Interviewer: The target is dephospho-CoA kinase from the Patescibacteria group.

Target sequence: MTAKNMIIGLTGKMAAGKGTVAGYLVEQGYVYHSLSDVLRGELERRGVPESIPNLIDVGNELRTIEGPGVLGKRILKMIQDADENKALADSIRHPAEIQALRHIQEFYLIGVDAPQAIRYKRMAARGRSGDEMTFDQFQENDNKQLKSDDPNSQQILDCLKQADYTIVNEGSLDELRQKIDSILKEMDRSAK

Starting minibinder sequence: SKEKILERFAKYAKSFVEKNPLARKLIKEIKKKPENYQEIIKKFEEKVAKGNSEESEELLDFAEFLRAFYERYIKTGKISAEEFFSALGFEPGQ

Predicted complex (target, then binder):
Amino acid sequence: MTAKNMIIGLTGKMAAGKGTVAGYLVEQGYVYHSLSDVLRGELERRGVPESIPNLIDVGNELRTIEGPGVLGKRILKMIQDADENKALADSIRHPAEIQALRHIQEFYLIGVDAPQAIRYKRMAARGRSGDEMTFDQFQENDNKQLKSDDPNSQQILDCLKQADYTIVNEGSLDELRQKIDSILKEMDRSAK
Amino acid sequence: SKEKILERFAKYAKSFVEKNPLARKLIKEIKKKPENYQEIIKKFEEKVAKGNSEESEELLDFAEFLRAFYERYIKTGKISAEEFFSALGFEPGQ
């Protein structure tokens, strides 16, 4: 039986382990795409040099002009143009992006979460010694990403509520992989 | 199988290396001294974490993947570092 074409979307809280989840899905044969690739493509089309400020500016412009779902619509086109059986759409951060992707029959959203204390520890460990982020600073930034007053900005909490499956990454790498395996098996049953 | 896993990881890592100079530098530094991968990845993370952007988050996710891949496959000997770098298109170190 030939495997059906499938797109897995990823969304998640800051420092929850989304990269580890993405890597394991790649191990299972999913071809990686990110919503940031849409932004890079737009800068290339405009002849504008890639830089962090330019990626932010073009993203804000696209969402303002074409709506908050624009990156989801365009990444779907990119995946379809690549004609891939199994694809991963990473960095989903707005419910309208999810709505755009759910127009296809075989889209599933995985939300990646972890307890805030664990996420803080991971972020603090990435900084230089003596330059550590405080928990209050982390929490303030985390809250802004989870729910913004600007309807066109990141809405991670709302995305997580719409996930078909949620992984809480609070244990070992083996436990995380087991959770992903279980989700993939369930997806195969649902895709029938 | 080892060959399918290596192919998939190399394709994934290559997509970052071809698009991002920092990711390319990270891989080249690890290739020079594979035994130092933890320190090399940590220094990369320190530099990238200052960015506070979608691109910075993706690069941190890439670093997270690379650390896990190295721990699971390279450190254990299931895949050699030279097999991985060769799959990325880098010349063997020896």

Designer: All the structures here are predicted, and every effect on binding is computed from them rather than measured.

Interviewer: The first variant is K11→Y, in the binder's first helix, where the lysine only grazes target V31. What happens?

Designer: Predicted affinity falls. The tyrosine rests against V31, but binder Y12 loses target V26, and binder E64 loses a hydrogen bond to the backbone of target T20. The new contact probably doesn't repay those losses.

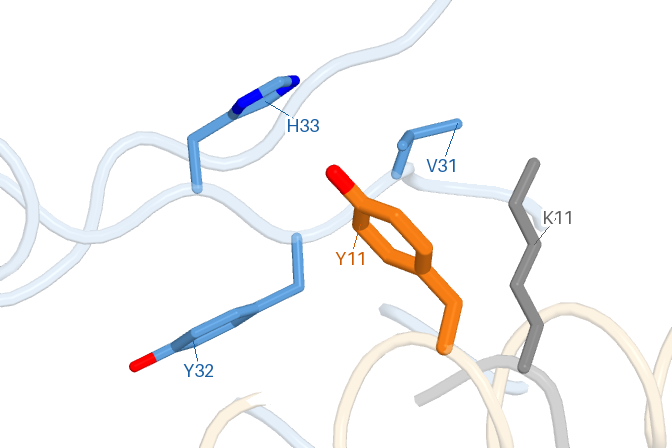
Binder K11→Y beside target V31, Y32 and H33, with the old side chain gray, the new one orange and target residues blue. Only one of the repeated predictions is pictured each time, with dashes for its possible hydrogen bonds; the text counts only contacts that most of the models share.

Interviewer: Back on the starting design, E58 in the fourth helix hydrogen-bonds to target S34, S36 and S91 and forms a salt bridge with R40. What about E58→K?

Designer: That is computed to be unfavorable. The lysine pairs with target D37, but gives up the serine hydrogen bonds and puts a positive charge beside R40. The pocket seems better suited to an acid.

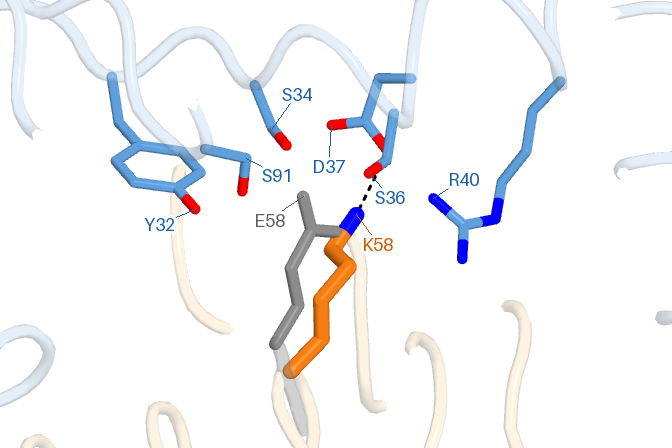
Binder E58→K with target S34, S36, D37, R40 and S91.

Interviewer: And E58→Y, among those same serines and R40?

Designer: Predicted affinity is lower, and no reliable binding pose emerges. There are no contacts to interpret, though a bulky, neutral ring could not reproduce the salt bridge.

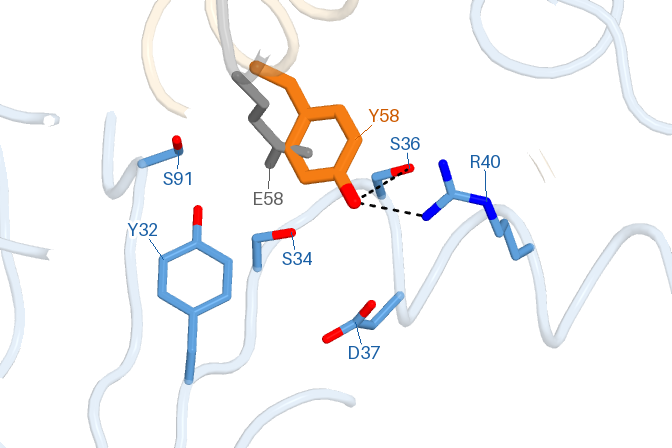
Binder E58→Y with target S34, S36, R40 and S91.

Interviewer: Next come E57→Y and E64→L, both in the fourth helix. E57 pairs with target R93 and hydrogen-bonds to Q145, while E64 hydrogen-bonds to the backbone of target G19 and T20.

Designer: Predicted affinity drops sharply, and the binder's placement is uncertain. Leucine's side chain cannot make hydrogen bonds, which may matter, but the effects of the two changes can't be separated.

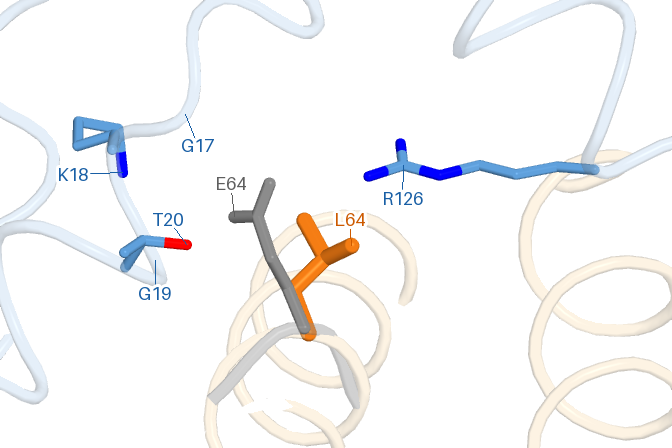
Binder E64→L near target G17, K18, G19 and T20, with the variant overlaid on the earlier design's pose.

Interviewer: How about F9→W, E45→D and E58→Q? F9, in the first helix, lies against target V26 and E27. E45, in the third, touches target R126, and E58 has its serines and R40.

Designer: The variant is inferior by the score. The tryptophan only brushes V26, while the aspartate gains a salt bridge with R126. The glutamine hydrogen-bonds to S36 and R40 but lacks a charge. That fits a preference for an acid at 58, although the tryptophan could also be responsible.

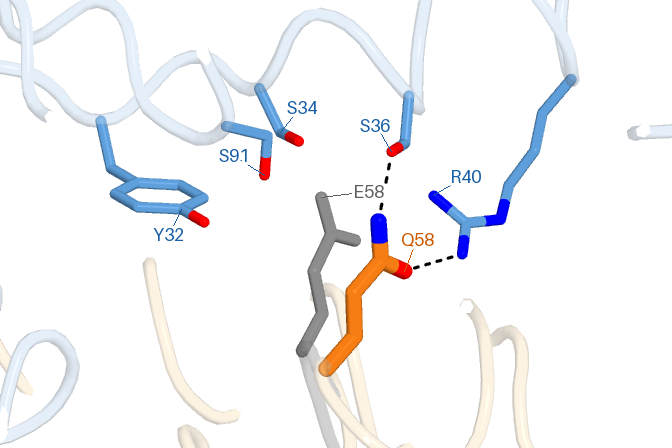
Binder E58→Q with target S34, S36, R40 and S91.

Interviewer: Now Y12→F and E57→H. Y12, in the first helix, sits against target V26 and Y32, and E57 engages target R93 and Q145.

Designer: Predicted affinity rises, making this the best design so far. The phenylalanine keeps both contacts without the hydroxyl. The histidine gives up the salt bridge, but lies against R93 and Q145 and still hydrogen-bonds to Q145. The pose shifts too, bringing binder L60 onto target M14. A polar ring may suit that site, but either change could account for the gain.

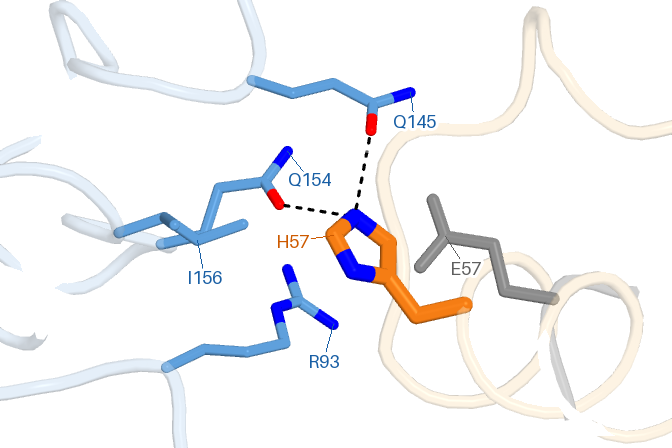
Binder E57→H with target R93, Q145, Q154 and I156.

Interviewer: On that design, what do A49→G and H57→E do? A49, in the third helix, touches target M123 and hydrogen-bonds through its backbone to N141. H57 lies against target R93 and Q145.

Designer: Predicted affinity decreases greatly. The glycine hardly reaches M123, and the glutamate touches target M14 instead of R93 and Q145. The binder moves, and its I5 and F9 lose target E27. Undoing the histidine is a plausible cause, but this pair alone can't establish it.

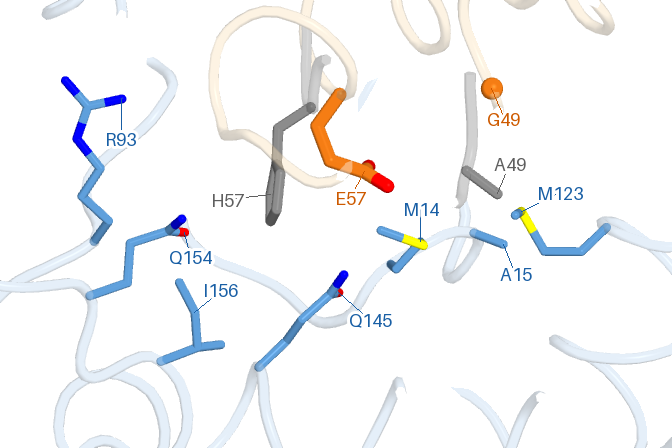
Binder H57→E and A49→G with target M14, R93, M123 and Q145.

Interviewer: In the best design so far, E64 hydrogen-bonds to the backbone of target G17, K18 and G19. What does E64→M do?

Designer: It is computed to be highly unfavorable, with no dependable pose. That stretch is the kinase's phosphate-binding P-loop, whose backbone NH groups suit an anion. Glutamate probably stands in for phosphate, which neither methionine nor the earlier leucine can do.

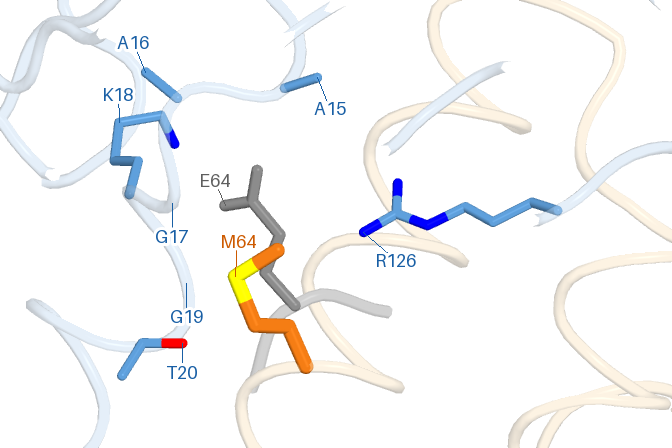
Binder E64→M beside target G17, K18, G19 and T20.

Interviewer: Take R8→H with E55→Q. R8, in the first helix, hydrogen-bonds to the backbone of target E27 and touches G29. E55, in the fourth, rests on target I52.

Designer: Predicted affinity is much lower. The histidine bonds to the backbone of target V26 instead, and the glutamine only skims target I52 and L55. Binder I5 and F9 also lose E27, so arginine's reach may help seat the first helix, though neither change is tested separately.

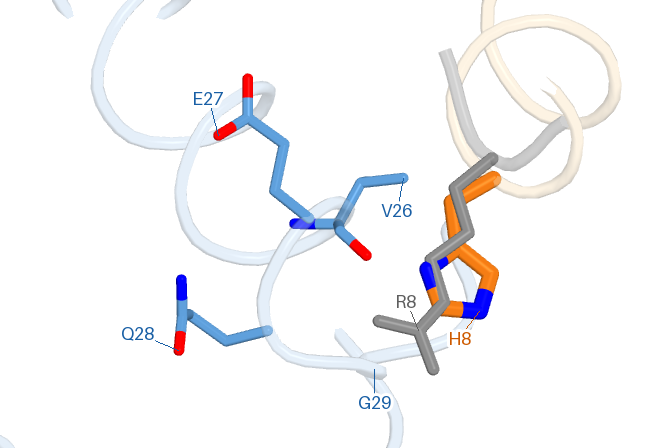
Binder R8→H with target V26, E27, Q28 and G29.

Interviewer: And A49→G alone, where the alanine touches target M123 and bonds to N141?

Designer: Predicted affinity increases, and the glycine is carried forward. It keeps the backbone bond to N141 and gives up M123. Binder K42 gains a hydrogen bond to the backbone of target K121, and binder R72 pairs with target D174, though E64 loses some bonding to the target's backbone. Removing the methyl may let the third helix settle differently. The result also points to H57→E as the problem in the earlier pair.

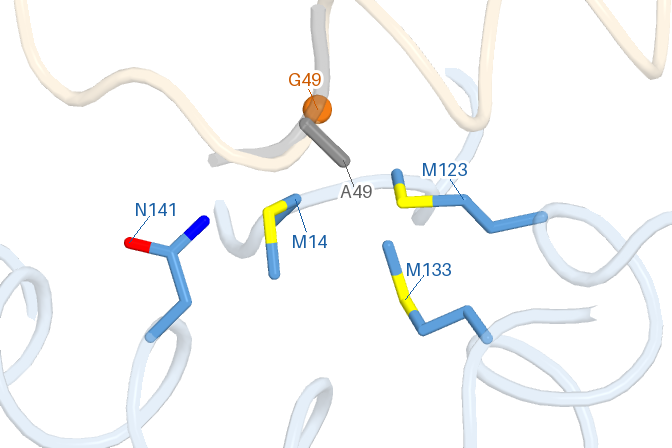
Binder A49→G with target M14, M123, M133 and N141.

Interviewer: Next is F69→Y in the fourth helix, where the phenylalanine makes only faint contact with target E27.

Designer: Predicted affinity falls. The tyrosine finds no lasting partner on the target. Some distant contacts come and go, but they don't clearly explain the decline.

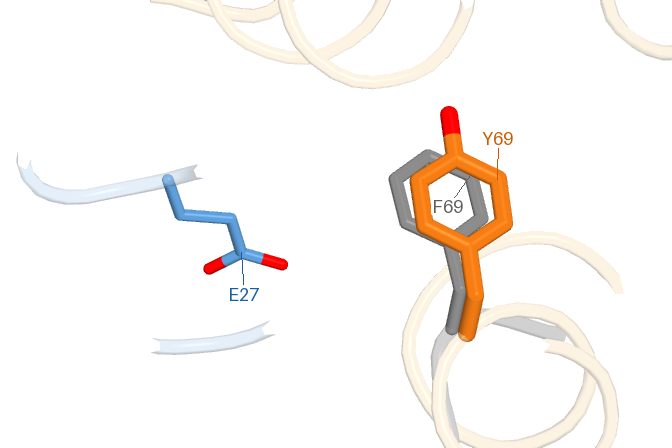
Binder F69→Y near target E27.

Interviewer: What about K19→R and H57→F? Binder K19, in the first helix, pairs with target D37 and lies beside R40. H57 now hydrogen-bonds to both target R93 and Q145.

Designer: That variant is far inferior by the score. The arginine keeps the lysine's contacts. The phenylalanine touches target M14, Q145 and I156, but loses both hydrogen bonds. I suspect position 57 needs polar atoms as well as a ring, though the arginine isn't cleared.

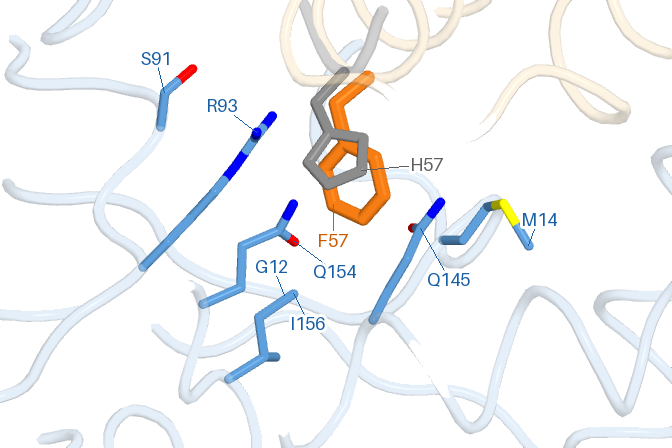
Binder H57→F with target M14, R93, Q145 and I156.

Interviewer: Then R8→K, E54→D and D61→E. R8 holds the backbone of target E27. In the fourth helix, E54 forms salt bridges with target R63 and R93, and D61 pairs with target K18 and bonds to the backbone of G19.

Designer: Predicted affinity falls steeply, and the complex has no trustworthy pose. Every charge is preserved, so side-chain length and shape probably matter at one or more of these positions.

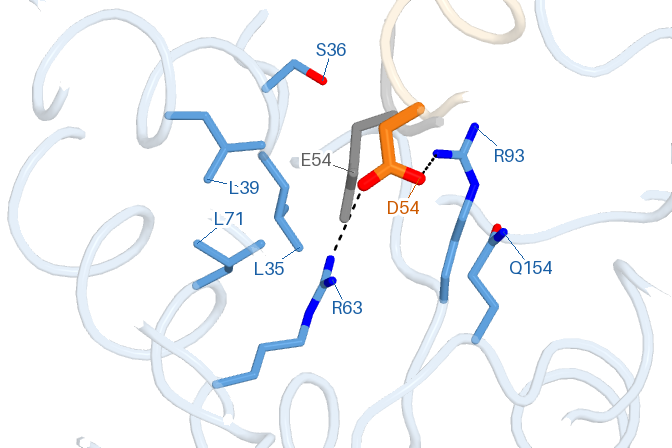
Binder E54→D with target L35, L39, R63 and R93.

Interviewer: What of E46→F, N52→E and D61→Y? E46, in the third helix, touches target E132 and bonds to the backbone of M133. Binder N52, in the following loop, hydrogen-bonds to target R93, N141 and Q145. D61 pairs with target K18.

Designer: The combination is computed to be very unfavorable, and the binder cannot be placed with confidence. Two acids become bulky rings and a neutral amide gains a charge. Any of these could disrupt the polar contacts.

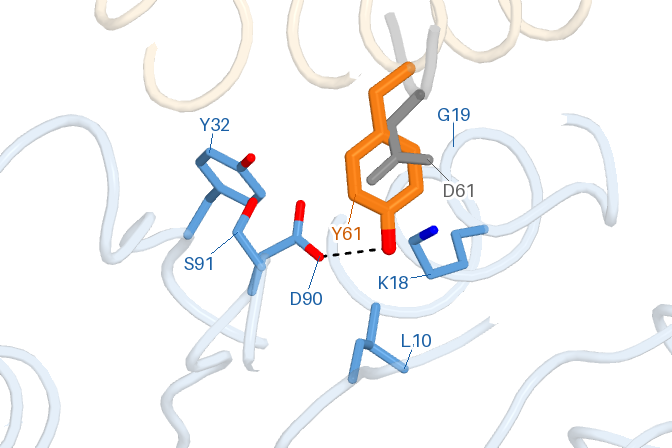
Binder D61→Y with target K18, G19, Y32 and D90.

Interviewer: How do F9→L, E18→D and L60→V fare? In the best design so far, binder F9 and E18, both in the first helix, have no persistent target contact. L60, in the fourth, rests on target M14 and M123.

Designer: Predicted affinity is higher, so all three stay. The leucine settles against target V26 and E27, the valine keeps both methionines, and the aspartate remains out of contact. Binder F12 gains target G23, and binder K50 gains hydrogen bonds to target D131 and N141, although E54 loses its salt bridge with R93. Smaller hydrophobic side chains may allow a closer fit, but no single change can be credited.

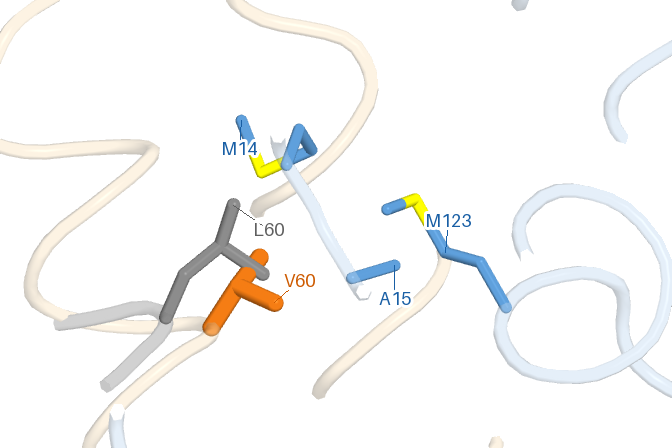
Binder L60→V with target M14, A15 and M123.

Interviewer: Which design is best overall?

Designer: That last one, carrying F9→L, Y12→F, E18→D, A49→G, E57→H and L60→V. Its modelled interface is confident, and its predicted affinity is far higher than the starting design's.

Final sequence: SKEKILERLAKFAKSFVDKNPLARKLIKEIKKKPENYQEIIKKFEEKVGKGNSEESHELVDFAEFLRAFYERYIKTGKISAEEFFSALGFEPGQ

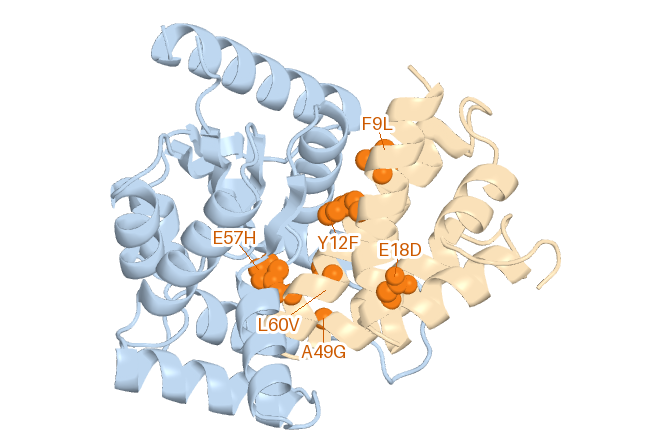
The final complex, with the target pale blue, the binder pale orange and side chains that differ from the start as orange spheres.

Interviewer: So what does this target want from a binder?

Designer: The predictions favor acids along the binder's fourth helix: E64 against the backbone of target G17 to G19, E58 at R40, D61 at K18 and E54 at R63. The evidence is most direct for E64 and E58, which were each changed alone. Among these acids, they favor histidine at 57, hydrogen-bonding to target R93 and Q145, and a compact hydrophobic residue at 60 against M14 and M123.

In the first helix, the favored design has leucine at 9 and phenylalanine at 12 covering target V26, with R8 reaching the backbone of E27, though these were only varied in combinations. In the third helix, glycine is preferred to alanine at 49.

The predictions argue against a hydrophobic residue at 64, lysine or tyrosine at 58, and tyrosine at 11 or 69. They also suggest caution with swaps that keep a charge but alter its reach.